# Mutations in a minibinder against a cyanobacterial anti-sigma factor antagonist

The starting design was an 81-residue minibinder that rested two helices against an anti-sigma factor antagonist from Cyanophyceae. All structures and effects on binding described here were computational judgments from a model, and none was measured.

Target sequence, possibly a single domain of the protein: MITYRKGNSVLIQPKGHLDLEGGMTLKHKLTEVICDRHDLCIVDLTEVEFIDSAGLTALIYGLNLALENGCRLTLHNPHPSVKLVFEITQLDQVFEIVESTQLEQDFSAMPELIFTAVPLVSAA

Starting binder: NLRRRLRRRRRRIIRGFLKAMIAAIGSAVERAIKNGASSEEIKAVVAAEIEEAEEALYNLIKVIDRIEEEEEEEERRRRRR

In silico complex, binder last:
Amino acid sequence: MITYRKGNSVLIQPKGHLDLEGGMTLKHKLTEVICDRHDLCIVDLTEVEFIDSAGLTALIYGLNLALENGCRLTLHNPHPSVKLVFEITQLDQVFEIVESTQLEQDFSAMPELIFTAVPLVSAA
Amino acid sequence: NLRRRLRRRRRRIIRGFLKAMIAAIGSAVERAIKNGASSEEIKAVVAAEIEEAEEALYNLIKVIDRIEEEEEEEERRRRRR
């Protein structure tokens, strides 16, 4: 699971299956990031092929924790099968789901503080 | 009117979530049967899925409550204008 940090924003990239094991890993990462007072937590679902009840539990737990801590939680780029799960559960009315084509690149180009509008690009 | 819309949405979300959890339990049982699970192992799978669903539902209700509270707060601000 890849994690990128930039200022008070974090990008998390789980892979494969958000099942019992993958969901537990994501839950622990979300807890760590959200409790560390980030303003924005982005979960990139591009590489997530499957989600079950354990994965949904992890995401819902993370959203509740984010709301309690003033952190914005967004889900990006769910595969059609995962997107269908959100539609069937009506969780698409609960989560902020975003479609983005250059998420990793856009995150890297984003100012370190969305809050200060200062771009921090490591490549010069 | 806002409260009625919020109650209908809440019911819709919880119903959709419960349908998905029931389907997930069915899928977990089916996989366990295909993998040669004993009756006792199948019971354990169901119990674990129910525990997961209960935790998820508890947190989902808390999230819905907070979202509804924020929407009611916004409506009160609009009515002052």

On the binder's first helix, I13 lay against target Q90 and V94, F17 against I60, and M21 against S53. The second helix ran from target S53 and A54, past T57, I60 and N64, to L67 and V94. Its polar links included salt bridges from binder E55 to target K27 and from binder K62 to target E68.

Each variant was made from, and compared with, the best design so far, called the incumbent. All mutations were in the binder.

## E52I

Binder E52, on the second helix, lay against target A54. With isoleucine there, the design was expected to be a stronger binder, and it became the incumbent. I52 leaned on target S53. The glutamate had formed no salt bridge, so a nonpolar side chain probably covered this surface at a lower cost in displaced water.

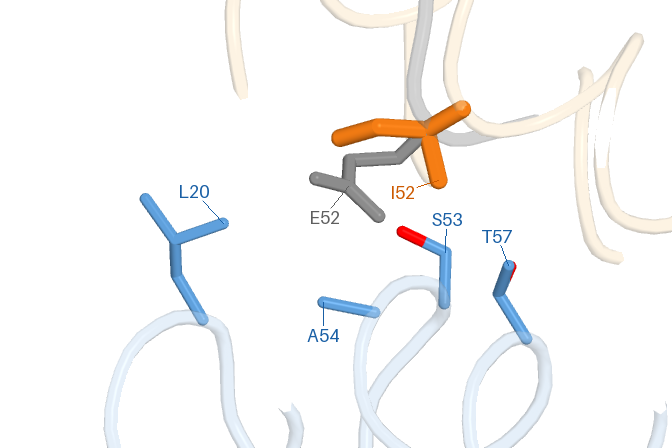
E52I near target S53, A54 and T57, with the old side chain in gray, the new one in orange and target residues in blue. In every panel, a dashed line is a polar contact in that particular model; the text follows the consensus of the predictions, so the two can differ.

## A56G

The methyl group of binder A56 pressed against target T57. Removing it was predicted to stabilize the complex greatly, and the mutation was kept. G56 only grazed target T57 and I60. Glycine usually weakens a helix, so the likely benefit was clearance: even a methyl may have held the two proteins apart.

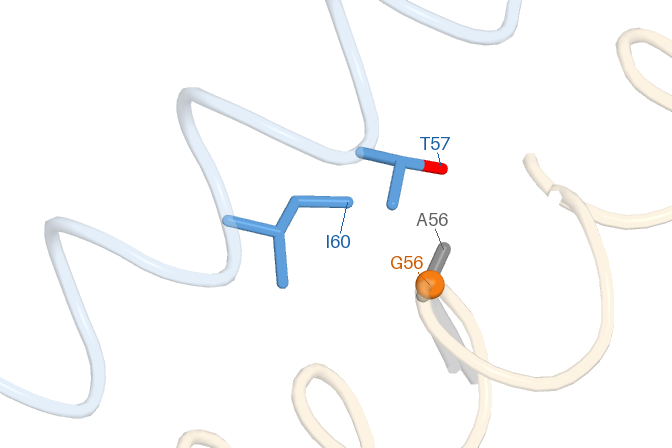
A56G beside target T57 and I60.

## I13H + A24H

On the first helix, binder I13 contacted target V94, and A24 just reached target S53. The double mutant was far less likely to bind, by the model, and was discarded. H13 left V94 for Q90, hydrogen-bonding to its backbone, while H24 met target D52 and S53. Losing a nonpolar contact may have outweighed these additions, although this variant could not separate the mutations.

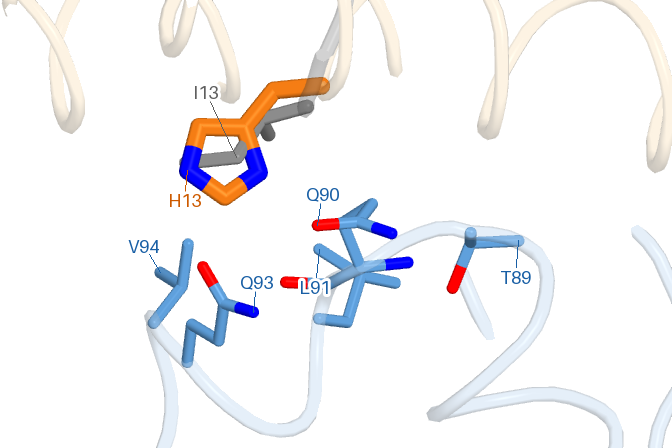
I13H among target Q90, Q93 and V94.

## E49L

Binder E49 formed a hydrogen bond with target S53. Leucine was expected to reduce affinity, so the glutamate stayed. L49 hardly reached S53, and binder I52 shifted from S53 to T57. A hydrocarbon side chain cannot accept a hydrogen bond from the serine hydroxyl, which probably accounted for the loss.

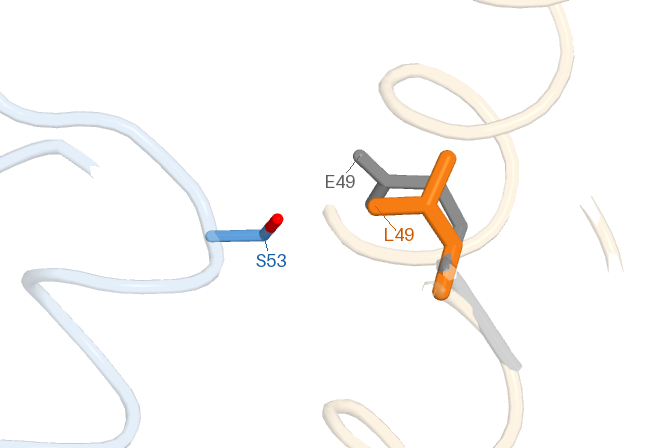
E49L next to target S53.

## I52A + R66T

Binder I52 covered target S53 and A54, while R66 lay along target L67 and hydrogen-bonded to its backbone. The variant was expected to be a much weaker binder and was not retained. A52 kept A54 and a backbone hydrogen bond to target T57 but lost S53. T66 still met L67, without the hydrogen bond. Either shortened side chain could have been responsible.

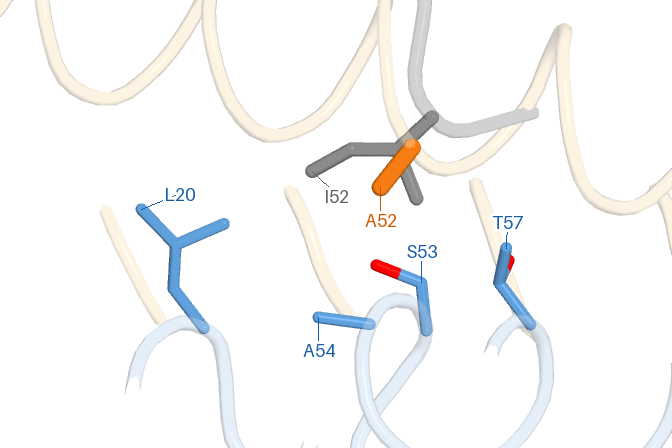
I52A with target S53, A54 and T57.

## G16T + N59L

Binder G16 skimmed target I88 and T89. Binder N59 sat against target I60, Y61 and N64, with a hydrogen bond to N64. Together the mutations were predicted to destabilize the complex, and the incumbent stood. T16 gained contact with target T89 and Q90, and binder F17 reached L91, but L59 lost both I60 and the hydrogen bond. The missing amide was a plausible cause, as was the poor fit of branched threonine in a helix.

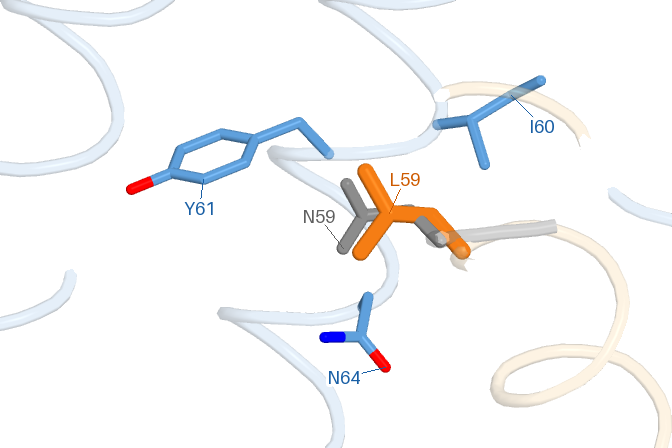
N59L facing target I60, Y61 and N64.

## F17I

The ring of binder F17 rested on target I60. By the model, isoleucine made binding far less likely, and it was rejected. I17 made only glancing contact with target L56, I60, T89 and L91, and binder M21 came away from S53. The shorter side chain apparently could not fill this hydrophobic site.

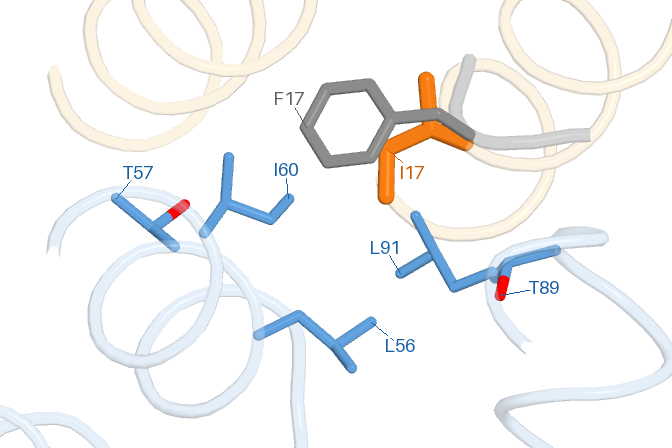
F17I amid target L56, I60, T89 and L91.

## E55R + V63M

Binder E55 formed a salt bridge with target K27 and touched T57, while V63 nestled among target L63, N64 and L67. The pair was expected to reduce affinity sharply and was dropped. The model could not place this binder reliably, so no new contacts could be read. Arginine might have repelled K27, or methionine might have crowded a site suited to valine.

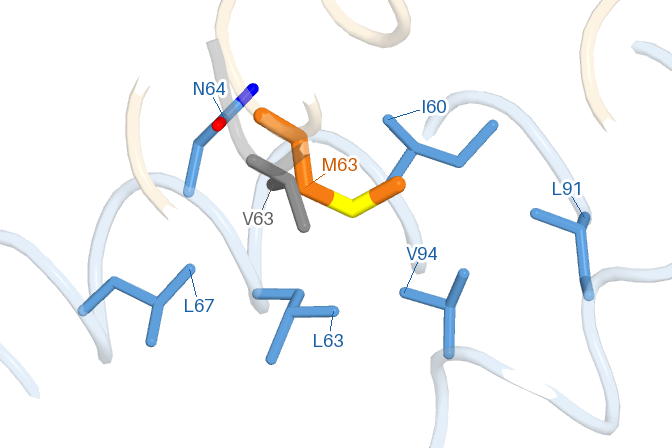
V63M near target L63, N64 and L67.

## A24H

Binder A24, in marginal contact with target S53, was now mutated alone. The variant was expected to be a weaker binder, and alanine remained. H24 lay against target D52 and S53 and hydrogen-bonded to S53, while binder I52 gained T57 and binder I67 gained V94. These added contacts did not explain the result. The larger predicted loss with I13H + A24H suggested that I13H had carried a cost of its own.

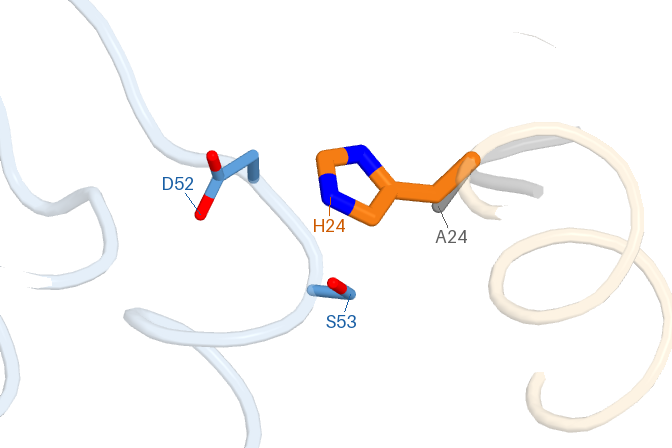
A24H beside target D52 and S53.

## G16A + R66K

Binder G16 had only a slight approach to target I88 and T89, and R66 contacted target L67 and its backbone. This combination was predicted to stabilize the complex and became the incumbent. A16 settled against target T89 and Q90. K66 kept contact with L67 and added a hydrogen bond to N64 and a salt bridge with E68. A helix-favoring methyl and a well-placed charge were both plausible contributors, but neither was tested alone.

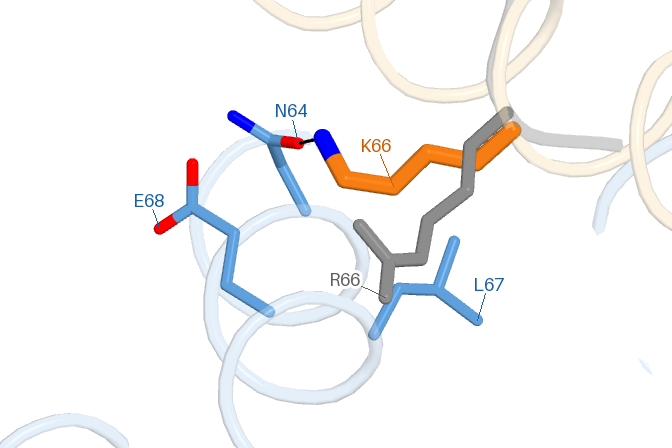
R66K with target N64, L67 and E68.

## A16D + A20S + I67V

Binder A16 touched target T89 and Q90, A20 brushed T89, and I67 contacted V94 and L120. The triple mutant was much less likely to bind, by the model, and was set aside. D16 added a hydrogen bond to Q90 and S20 stayed marginal, but V67 had no stable partner. Binder L60 also lost V94, and K62 lost its salt bridge with E68. Weaker packing around V94 or a partly buried aspartate may have been to blame.

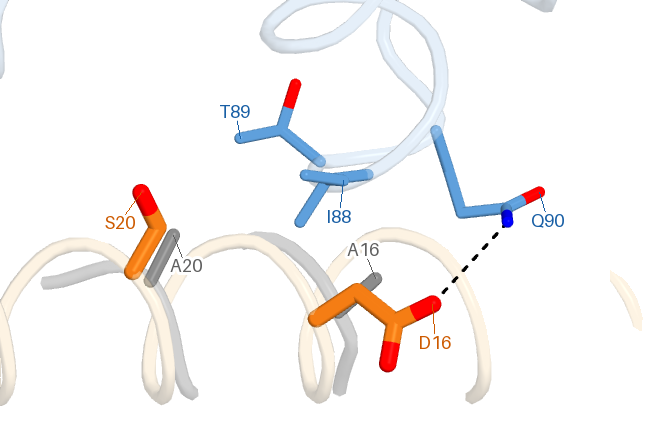
A16D and A20S near target I88, T89 and Q90.

## E70N + E74P

Binder E70 and E74, late in the second helix, had no persistent contact with the target. The mutations were expected to leave affinity about the same and were not adopted. Neither new residue engaged the target. Proline disrupts helices, but this one probably lay too far beyond the interface to matter.

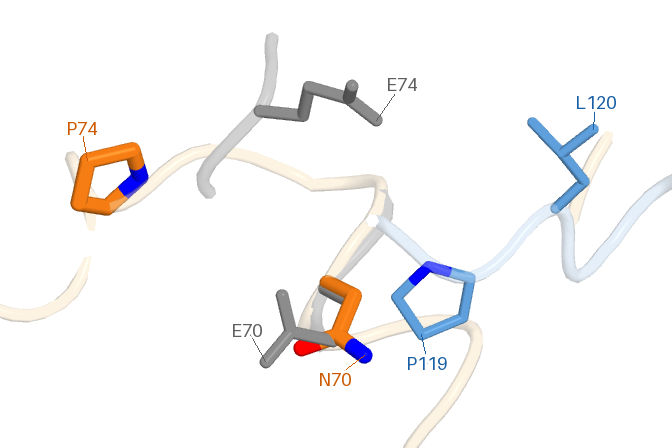
E70N and E74P with target P119 and L120.

## L60I + K66Y

Binder L60 lay against target L91 and V94, and K66 engaged target N64, L67 and E68. The variant was predicted to destabilize the complex severely, so both residues were preserved. The new isoleucine kept leucine's partners and added target I60, whereas Y66 retained only L67. Loss of the lysine's salt bridge and hydrogen bond was the more visible explanation, though a cost from isoleucine's branching could not be excluded.

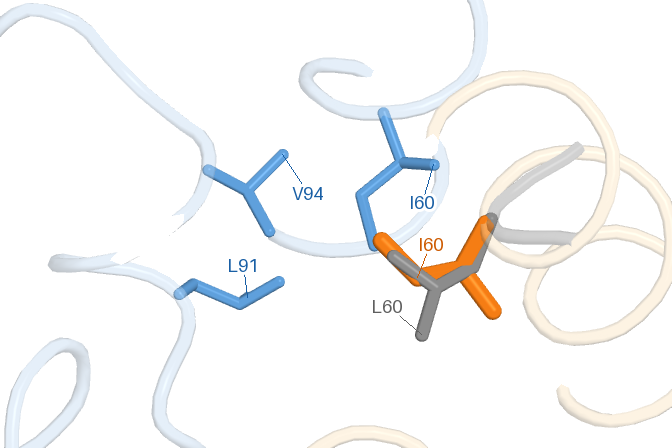
L60I among target I60, L91 and V94.

## F17I + K62R

Binder F17 contacted target I60, while K62 lay against target N64 and paired with E68. The model rated the double mutant less likely to bind, and the incumbent was unchanged. I17 met T89 instead of I60, and R62 lost the salt bridge and scarcely reached N64. Among other shifts, binder M21 again left S53. The loss was milder than with F17I alone, but the incumbent had changed in between, so this did not establish a benefit from K62R.

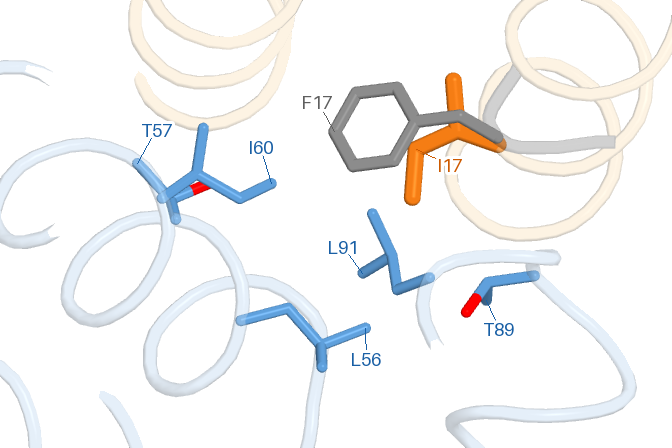
F17I with target L56, I60, T89 and L91.

## A48Q

Binder A48, on the second helix, made no lasting target contact. With glutamine, the design was expected to bind about as strongly, and the mutation was not carried forward. Q48 only brushed target L20, probably too lightly to contribute.

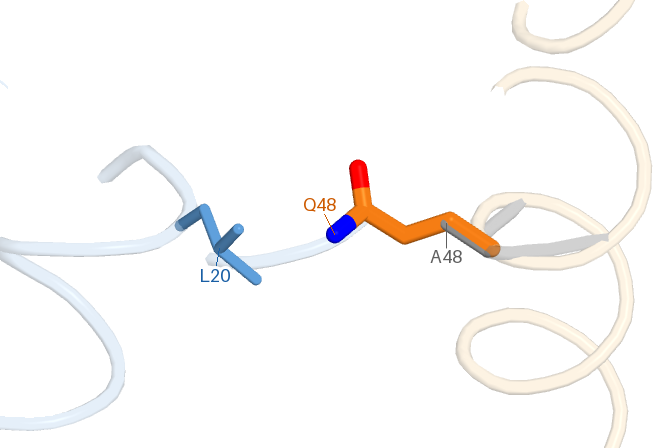
A48Q near target L20.

## R11E

Binder R11, on the first helix, had no regular partner on the target. Reversing its charge was predicted to leave the stability of the complex essentially unchanged, and arginine stayed. E11 was also free of the target, consistent with an exposed position. Nearby, binder R12 gained a hydrogen bond to target Q93 as I13 lost contact with it.

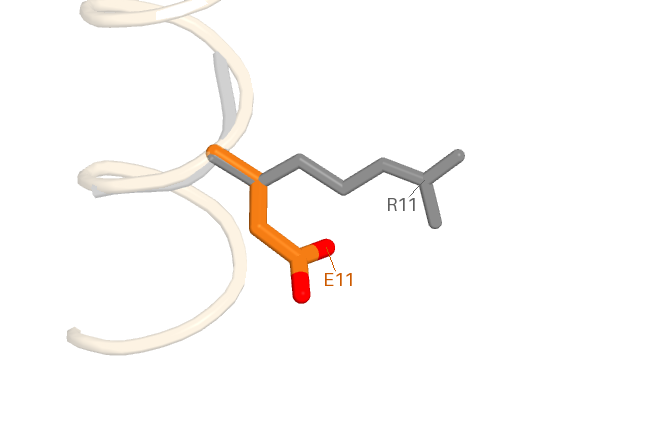
R11E, with no target residue close enough to be drawn.

## I13A

Binder I13 lay against target Q90, Q93 and V94. The alanine variant was expected to be a far weaker binder and was rejected. No dependable arrangement of the complex emerged. Together with the histidine result, this suggested that a sizable nonpolar side chain here anchored the first helix.

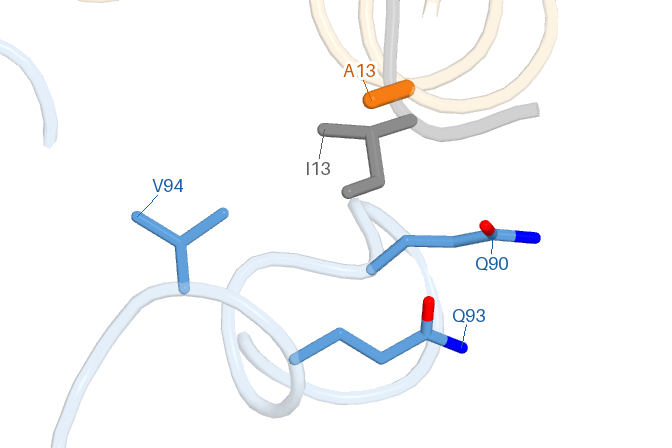
I13A facing target Q90, Q93 and V94.

## A20F + I67Q + E70Q

Binder A20 fell just short of firm contact with target T89, I67 touched V94 and L120, and E70 had no steady partner. These mutations were expected to enhance affinity, and all were kept. F20 reached target L56, V85 and T89. Q67 hydrogen-bonded to the backbone of V94, and Q70 grazed target L67. Binder R9 also bonded to the backbone of Q93, which I13 no longer touched. The ring may have filled an unused hydrophobic patch, while the new backbone bond may have replaced the packing lost at position 67. Their separate contributions were unresolved.

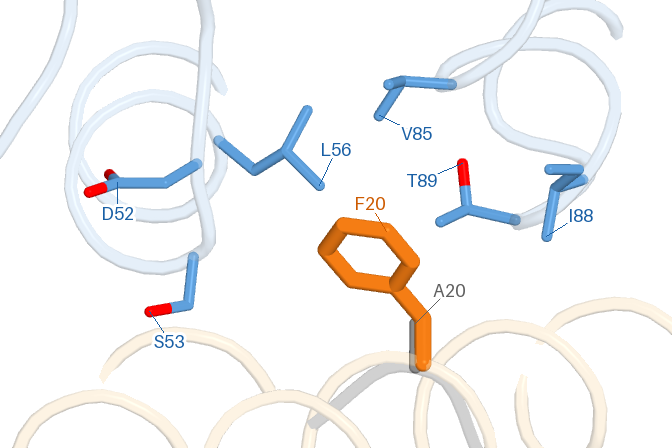
A20F against target L56, V85 and T89.

## R12M

Binder R12 lay along target Q90 and hydrogen-bonded to it. By the model, the methionine variant was about equally likely to bind, and the incumbent was retained. M12 preserved the contact without the hydrogen bond, suggesting that this bond added little.

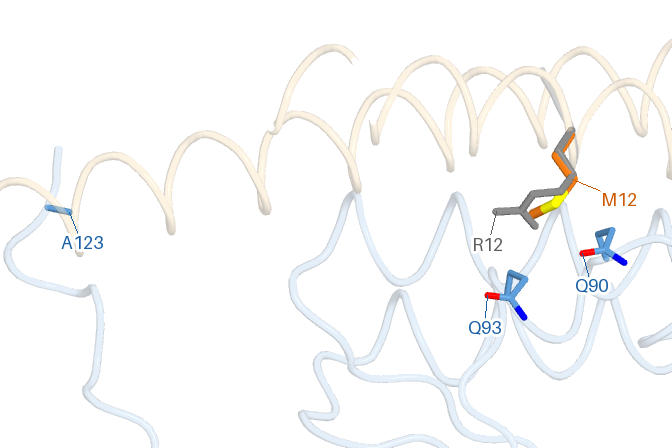
R12M near target Q90 and Q93.

## The final design and the target's preferences

The best design carried G16A + A20F + E52I + A56G + R66K + I67Q + E70Q. It was expected to be a much stronger binder than the starting design, and its interface was modelled with confidence.

Final binder: NLRRRLRRRRRRIIRAFLKFMIAAIGSAVERAIKNGASSEEIKAVVAAEIEIAEEGLYNLIKVIDKQEEQEEEEERRRRRR

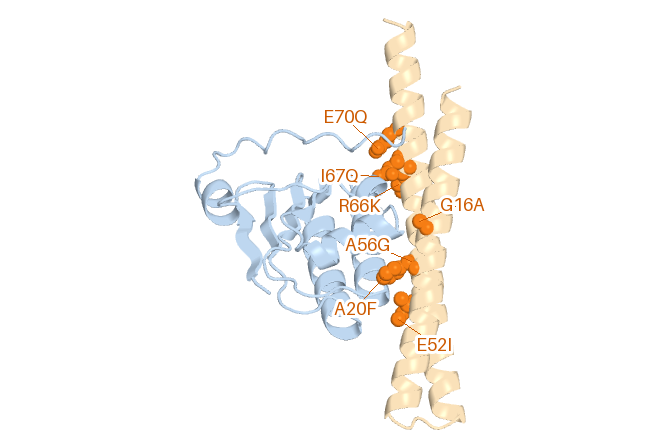
The final complex, with the target in pale blue, the binder in pale orange and side chains that differ from the start as orange spheres.

The predictions favored substantial nonpolar side chains on the first helix: isoleucine at binder position 13 against target Q90 and V94, and phenylalanine at 17 against target I60 and L91. Phenylalanine at 20, covering target L56, V85 and T89, and alanine at 16 were favored as parts of combinations.

On the second helix, single mutations supported a hydrogen-bond acceptor at binder position 49 for target S53, isoleucine at 52 over S53 and A54, and glycine at 56 opposite T57. Evidence for the rest came only from combined mutations. It favored keeping binder L60 and V63 against the target's leucines, binder E55 and N59 paired with target K27 and N64, lysine at 66 near target E68, and glutamine at 67 by the backbone of target V94.

The clearest changes to avoid were shrinking binder residue 13 or 17, removing the polar group at 49, and placing histidine at 24 or even a methyl at 56. Positions 11, 12, 48, 70 and 74 tolerated the substitutions tried. Added contacts alone did not ensure a predicted gain, and one of the largest improvements came from making room.